# A minibinder on a Dyella carrier domain

The binder covers a patch of short helices and loops on a carrier domain-containing protein from Dyella. Exposed hydrophobic side chains lie there among serine, asparagine and acidic residues, facing the first and fourth helices of the 90-residue minibinder. All structures and binding effects described here come from computation and have not been measured in a laboratory.

Target sequence: MTTQGTIAKYWIQILKVDSVEPSDDFISLGGNSLSAVQVANRIADDLGVQLDIGEMFNTLEQVTAYCDQLIRERDAGAVPT

Starting binder sequence: SVSKILSYLFELVFGRKGERMSASELKKRLKKMARIYRELGQSEDVIEEAERLGESEDLSADELRYRMALLFDEFLKFLARKRKEERARQ

Predicted starting complex, target first:
Amino acid sequence: MTTQGTIAKYWIQILKVDSVEPSDDFISLGGNSLSAVQVANRIADDLGVQLDIGEMFNTLEQVTAYCDQLIRERDAGAVPT
Amino acid sequence: SVSKILSYLFELVFGRKGERMSASELKKRLKKMARIYRELGQSEDVIEEAERLGESEDLSADELRYRMALLFDEFLKFLARKRKEERARQ
């Protein structure tokens, strides 16, 4: 499952909507501060990255790109110290 | 940018990870939030509520944080309206 598909699933489940398009905005779908935290917690639990909550208030495709960036940075920064 | 403002406002309301803020600190943040909302053109009712909470004496840190979250959600509604207006110009 793609990152976008995974996040869309969380949005559907938490926001209780039927479907999500890549251009759909989290706020326009009924997202708020509480639901943003709930989604971010799911992302942390399942994908292992801590999303800056302010970035949640964007379209699905924008949030996906940010999450992919965090995953790439985590993987590139995995350096022994 | 809008995402940077949202990240800043979210941090004002909820703090950094693991941070606990006193009621006194939260009141200072409410006043800062009100100033930002005024600069961005948020409704006067929302701005006045933030200012009133910043001057309150009887609310716990937990109650202030809850009410700040409601004010943050009011900013999300404001932002959604602005985004809808921008799309309508397309």
């Amino acid at each position: 499952m793609t990152t976008q598909g995974t996040i869309a699933k969380y949005w559907i489940q938490i926001l209780k909507v039927d479907s999500v398009e890549p251009s759909d905005d989290f706020i326009s779908l009924g997202g708020n501060s509480l639901s943003a935290v709930q989604v971010a917690n799911r992302i942390a639990d399942d994908l292992g990255v801590q999303l800056d909550i302010g970035e949640m208030f964007n379209t699905l495709e924008q949030v996906t790109a940010y999450c992919d960036q965090l995953i790439r940075e985590r993987d590139a920064g995995a350096v022994p110290t | 940018s809008v995402s940077k403002i949202l990240s800043y406002l979210f941090e004002l309301v909820f703090g950094r990870k693991g941070e606990r803020m006193s009621a006194s600190e939260l009141k200072k943040r409410l006043k800062k939030m009100a100033r930002i909302y005024r600069e961005l053109g948020q409704s006067e009712d929302v701005i006045e509520e933030a200012e009133r909470l910043g001057e309150s004496e009887d609310l716990s840190a937990d109650e202030l944080r809850y009410r700040m979250a409601l004010l943050f959600d009011e900013f999300l509604k404001f932002l959604a309206r602005k985004r809808k207006e921008e799309r309508a110009r397309q």

Each variant is compared with the parent sequence, the best design up to that point. Edits are always made in the binder.

## The two contact helices

The first variant has asparagine in place of Ser3, which hydrogen bonds to the target's Asn58, and tyrosine in place of Phe14, which rests against the target's Ser33. The pair is predicted to diminish binding. The model cannot place this variant reliably, so no contacts explain why these modest edits do harm.

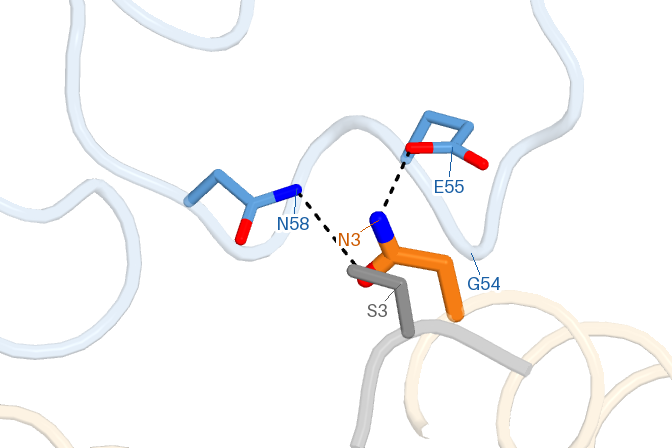
Asparagine in place of Ser3 near Gly54, Glu55 and Asn58, with the old side chain gray, the new one orange and target residues blue. Here and below, any dashes link polar atoms that lie close in one sampled model; the text counts only contacts that most of the models share.

Asparagine in place of Ser3 next comes with tyrosine in place of Phe10 and arginine in place of Ala80. Phe10 lies against the target's Val37 and Ile53, and Ala80 against its Ile27. Predicted affinity falls sharply, and the binding geometry is uncertain. Both additional edits enlarge side chains that face the target, so crowding is possible.

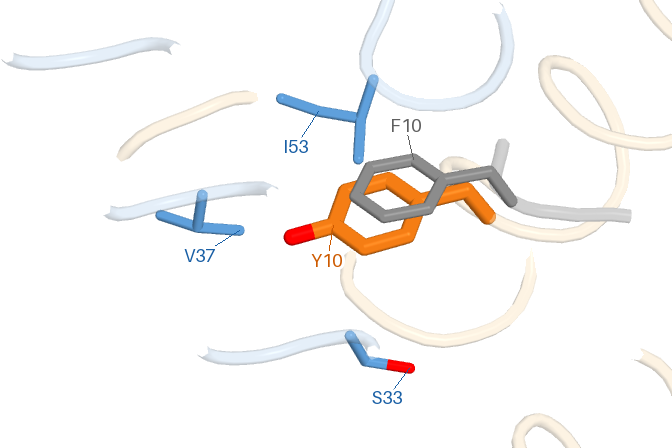
Tyrosine in place of Phe10, beside the target's Ser33, Val37 and Ile53.

On helix 4, a variant puts aspartate in place of Ala69, arginine in place of Leu76 and glutamate in place of Arg83. Ala69 has no steady partner, while Leu76 touches the target's Ile27, Asn32 and Phe57. Arg83 forms a salt bridge with the target's Asp25 and hydrogen bonds to Asn58 and the Phe57 backbone. Affinity is expected to drop greatly, and no dependable complex emerges. A charge against hydrophobic residues could be costly, as could an acid facing Asp25.

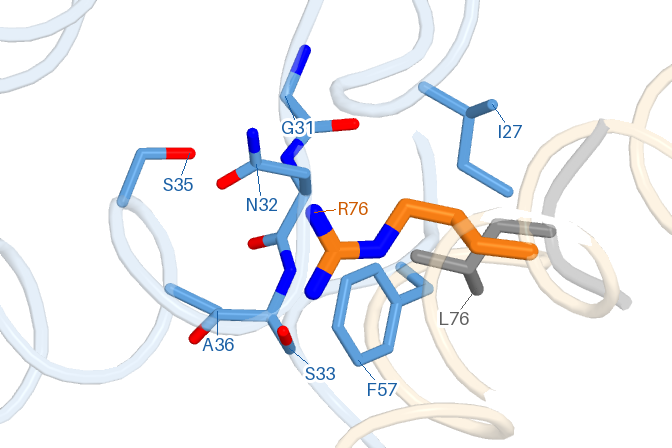
Arginine in place of Leu76, overlaid on the earlier design's pose, near the target's Ile27, Asn32, Ser33 and Phe57.

Another variant carries asparagine in place of Leu6, alanine in place of Asp73 and aspartate in place of Leu79. On the target, Leu6 contacts Phe57, Asp73 hydrogen bonds to the side chain and backbone of Ser33, and Leu79 only grazes Ile27. These edits are predicted to be very harmful, leaving the binder's position unresolved. Alanine cannot replace the carboxylate's hydrogen bonds, though the loss of either leucine may also matter.

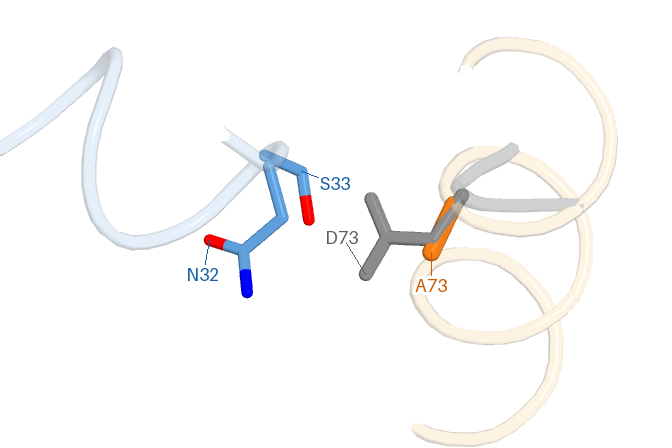
Alanine in place of Asp73, overlaid on the earlier design's pose, beside the target's Asn32 and Ser33.

## Helix 1 and the surface around Asn58

Aspartate in place of Ser3, histidine in place of Phe10 and phenylalanine in place of Glu11 come together. Ser3 bonds to the target's Asn58, Phe10 covers its Val37 and Ile53, and Glu11 has no lasting contact. The combination is expected to reduce affinity severely. With no trustworthy arrangement to inspect, the loss cannot be assigned to any one edit.

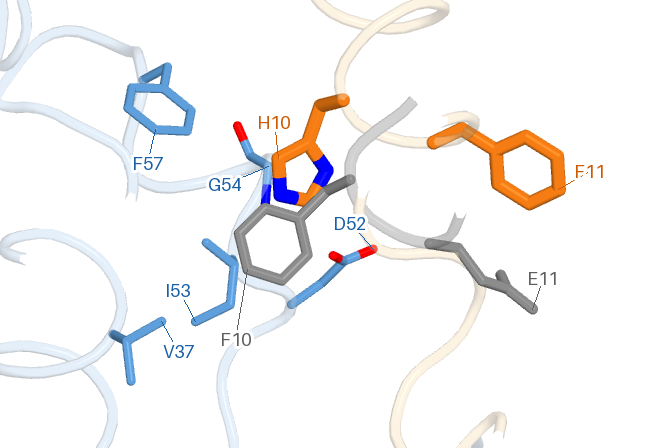
Histidine in place of Phe10 and phenylalanine in place of Glu11, near the target's Val37, Asp52, Ile53 and Phe57.

Tyrosine in place of Ser3, the partner of the target's Asn58, is tried alone. Predicted affinity falls steeply, and the binder finds no convincing seat. Both residues offer a hydroxyl, but tyrosine holds it at the end of a large ring, which probably fits this site poorly.

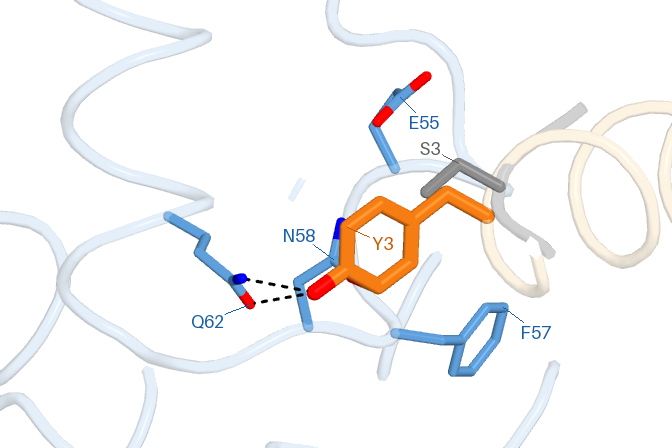
Tyrosine in place of Ser3, with the target's Glu55, Phe57, Asn58 and Gln62.

Aspartate in place of Ser3 is then paired with valine in place of Ala80, altering the contacts with the target's Asn58 and Ile27 respectively. This is predicted to diminish binding greatly, without a reliable model of the complex. Aspartate may be repelled by the target's nearby Glu55, which would fit both variants containing it, although valine could also crowd Ile27.

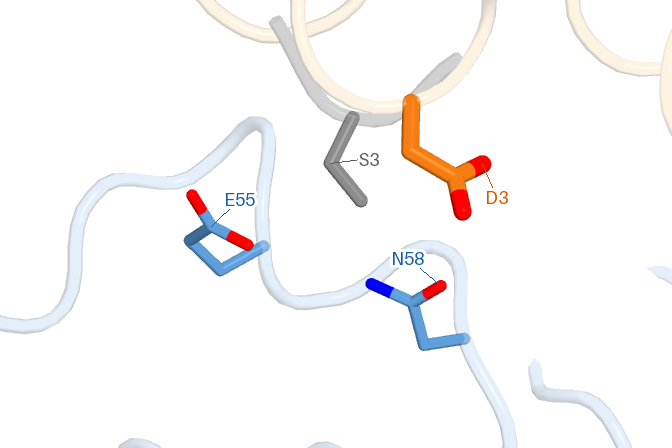
Aspartate in place of Ser3, near the target's Glu55 and Asn58.

## The hydrophobic patch around Phe57

One variant has isoleucine in place of Phe10, tyrosine in place of Phe72 and phenylalanine in place of Leu76. On the target, Phe10 meets Val37 and Ile53, Phe72 meets Ser33 and Phe57, and Leu76 meets Ile27, Asn32 and Phe57. A large fall in affinity is predicted, and the docking is doubtful. All three positions remain largely hydrophobic, which suggests that shape matters too.

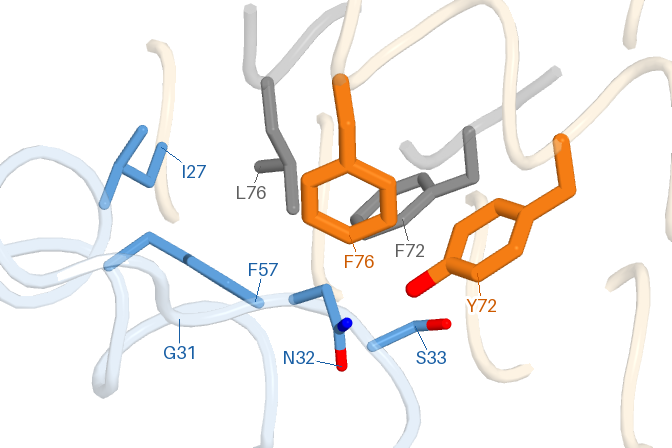
Phenylalanine in place of Leu76 and tyrosine in place of Phe72, near the target's Ile27, Asn32, Ser33 and Phe57.

Phenylalanine in place of Leu76 recurs, now with glutamine in place of Leu6 and lysine in place of Leu79. Leu6 and Leu76 both touch the target's Phe57, while Leu79 brushes its Ile27. The set is expected to reduce affinity substantially and yields no credible bound structure. Glutamine may cover Phe57 poorly, and a ring at position 76 may be too bulky.

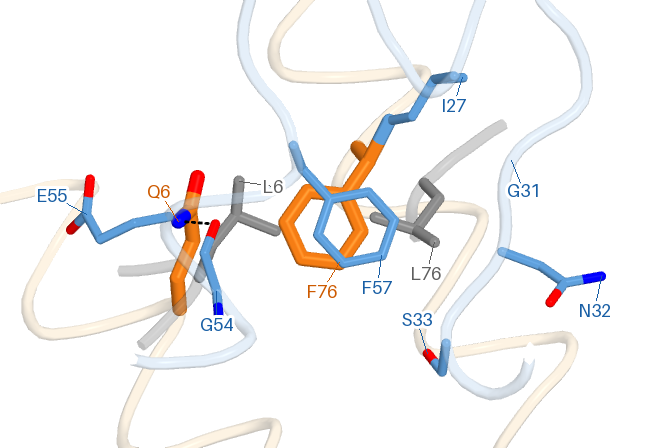
Phenylalanine in place of Leu76 and glutamine in place of Leu6, around the target's Ile27, Ser33 and Phe57.

Glutamate in place of Leu6 accompanies leucine in place of Phe10, changing the side chains against the target's Phe57, Val37 and Ile53. Predicted affinity drops far below the parent's, and the binder's placement is unclear. Every polar replacement of Leu6 has fared badly, consistent with Phe57 needing a nonpolar neighbour, but each came with other edits.

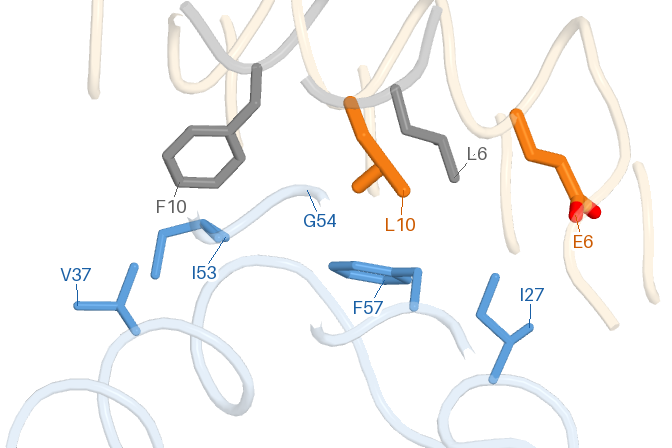
Leucine in place of Phe10 and glutamate in place of Leu6, near the target's Val37, Ile53 and Phe57.

## Around Ser33

The next variant has tyrosine in place of Phe14, which leans on the target's Ser33, and phenylalanine in place of the binder's Tyr37, a helix 2 residue without steady target contact. It is predicted to boost binding and becomes the parent sequence. Tyr14 keeps the ring contact and adds a hydrogen bond to Ser33, while Phe37 still has no steady partner. The new bond is a plausible cause, but the same tyrosine appeared in the first variant, so its benefit may depend on the accompanying edit.

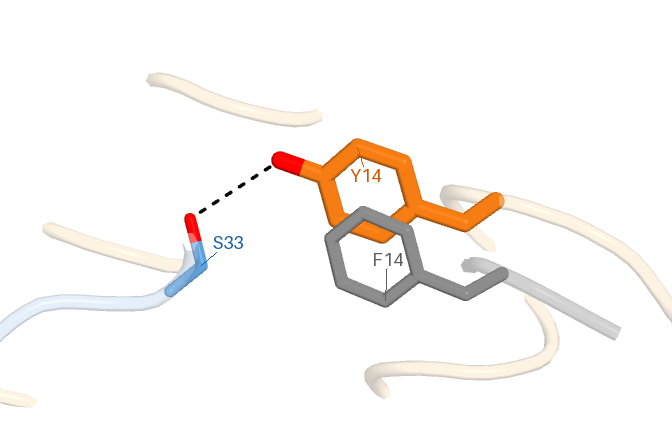
Tyrosine in place of Phe14, beside the target's Ser33.

Histidine in place of Phe10, whose ring contacts the target's Val37 and Ile53, is now tested alone. Predicted affinity rises sharply, and the edit is carried forward. His10 gives up Val37, keeps Ile53, and both touches Ser33 and hydrogen bonds to its backbone. Imidazole probably suits this boundary because it combines a compact, flat ring with polar nitrogens. Its earlier poor showing came in another parent, alongside edits at positions 3 and 11.

Other contacts shift too. The binder's Tyr14 reaches Leu34, Leu76 trades Asn32 for Ser33, and Arg83 recovers a hydrogen bond to Asn58. Ser3 loses its bond to the target's Asn58, and Phe72 its contact with Phe57.

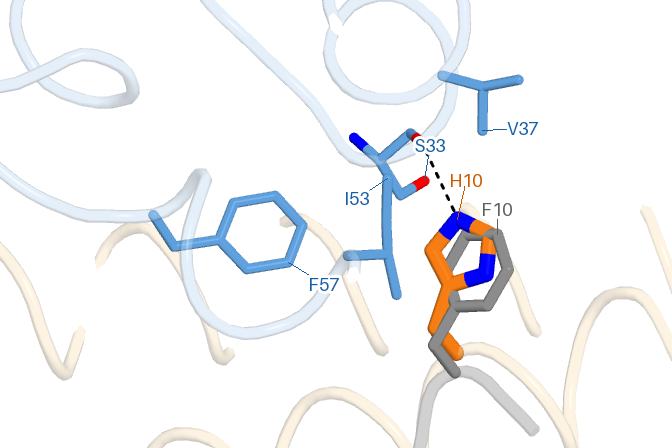
Histidine in place of Phe10, among the target's Ser33, Val37, Ile53 and Phe57.

Histidine in place of Phe72, which now touches the target's Ser33, is combined with isoleucine in place of Ala80, next to the target's Ile27. Together they are predicted to be very harmful, and no firm binding mode results. Arginine, valine and isoleucine at position 80 all occur in poor variants, hinting at limited room, though position 72 could be equally responsible here.

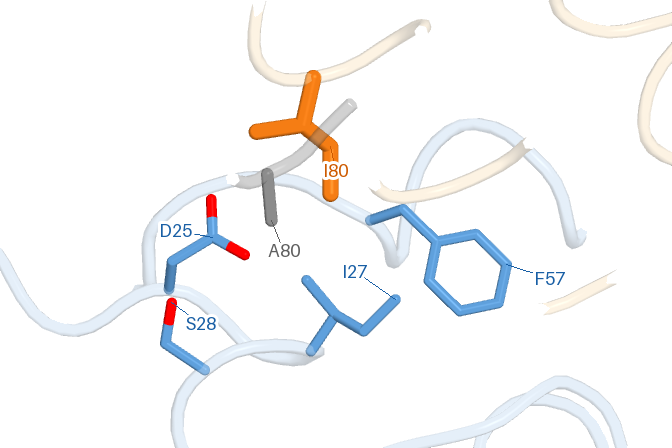
Isoleucine in place of Ala80, near the target's Asp25, Ile27, Ser28 and Phe57.

## The edges of the interface

Asparagine in place of Ser3 returns, with arginine in place of Glu48 and glutamine in place of Arg65. In this parent, Ser3 touches and hydrogen bonds to the target's Glu55, and the other two have no steady target contact. The variant is expected to enhance affinity and becomes the parent sequence. Asn3 sits against the target's Gly54 and hydrogen bonds to Asn58 and Tyr66, while Arg48 and Gln65 make no lasting contacts. A neutral amide can both donate and accept, which may suit this polar edge. Yet it did not help evidently in earlier combinations, and the other two edits may contribute indirectly.

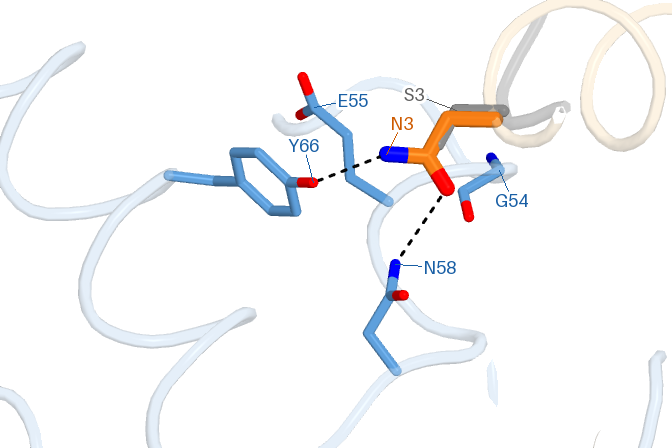
Asparagine in place of Ser3, with the target's Gly54, Glu55, Asn58 and Tyr66.

Lysine in place of Tyr14 changes the residue that hydrogen bonds to the target's Ser33 and lies against Ser33 and Leu34. This single edit is predicted to diminish binding severely, and the complex becomes ill defined. Lysine can donate hydrogen bonds, but its flexible, charged chain probably cannot replace the flat surface that both phenylalanine and tyrosine provide.

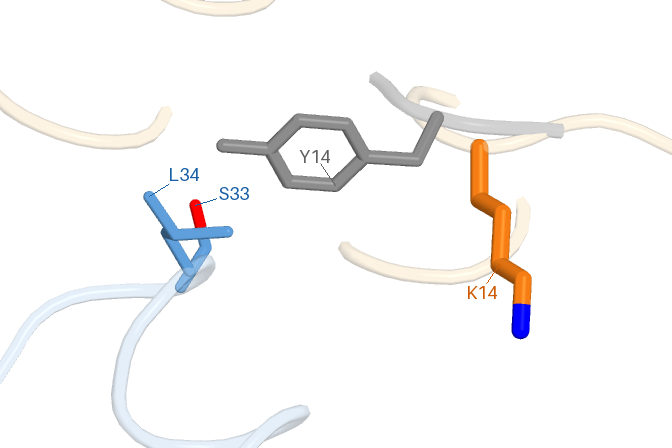
Lysine in place of Tyr14, beside the target's Ser33 and Leu34.

Proline in place of Ser7 comes with glutamine in place of Arg83. In this parent, Ser7 hydrogen bonds to the target's Gly54 backbone, and Arg83 to Asn58 and the Phe57 backbone. Predicted affinity falls heavily, with no secure orientation for the binder. Proline lacks the hydroxyl and may distort helix 1, while glutamine may be too short to reach arginine's partners.

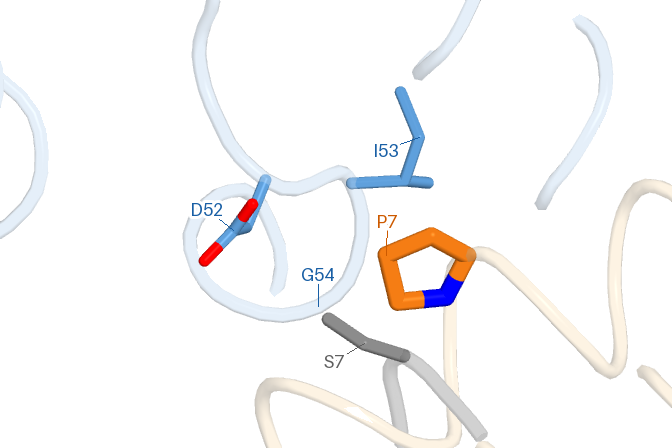
Proline in place of Ser7, near the target's Asp52, Ile53 and Gly54.

## What the surface favors

The best design carries Asn3, His10, Tyr14, Phe37, Arg48 and Gln65. Its predicted affinity is far above that of the start, and its interface is modelled with confidence.

Final binder sequence: SVNKILSYLHELVYGRKGERMSASELKKRLKKMARIFRELGQSEDVIREAERLGESEDLSADELQYRMALLFDEFLKFLARKRKEERARQ

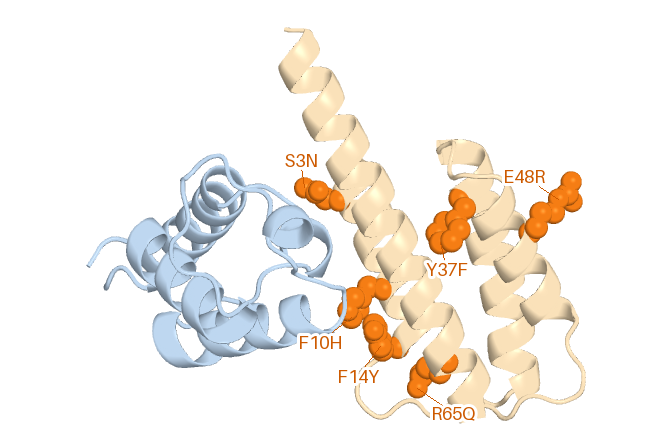
The final complex, with the target pale blue, the binder pale orange and side chains that differ from the start as orange spheres.

The predictions favor surrounding the target's Ser33 with rings and hydrogen-bonding groups: the binder's His10, Tyr14, Phe72 and Asp73. Histidine at position 10 has the clearest support, as an isolated edit in a parent already carrying Tyr14. The target's Phe57 and Ile27 appear to prefer nonpolar side chains of modest size, supplied by Leu6, Leu76 and Ala80. Along the target's Gly54 to Asn58 stretch, the models favor small neutral polar residues at binder positions 3 and 7 and a long donor, arginine, at 83.

The clearest things to avoid, by prediction, are tyrosine at binder position 3 and lysine at 14. Combined edits argue more tentatively against an acid at 3, polar residues at 6, charge or bulk at 76, larger residues at 80, proline at 7, and replacing Phe72, Asp73 or Arg83. Context matters throughout, since Asn3, His10 and Tyr14 each first appear in a variant predicted to bind more weakly than its parent.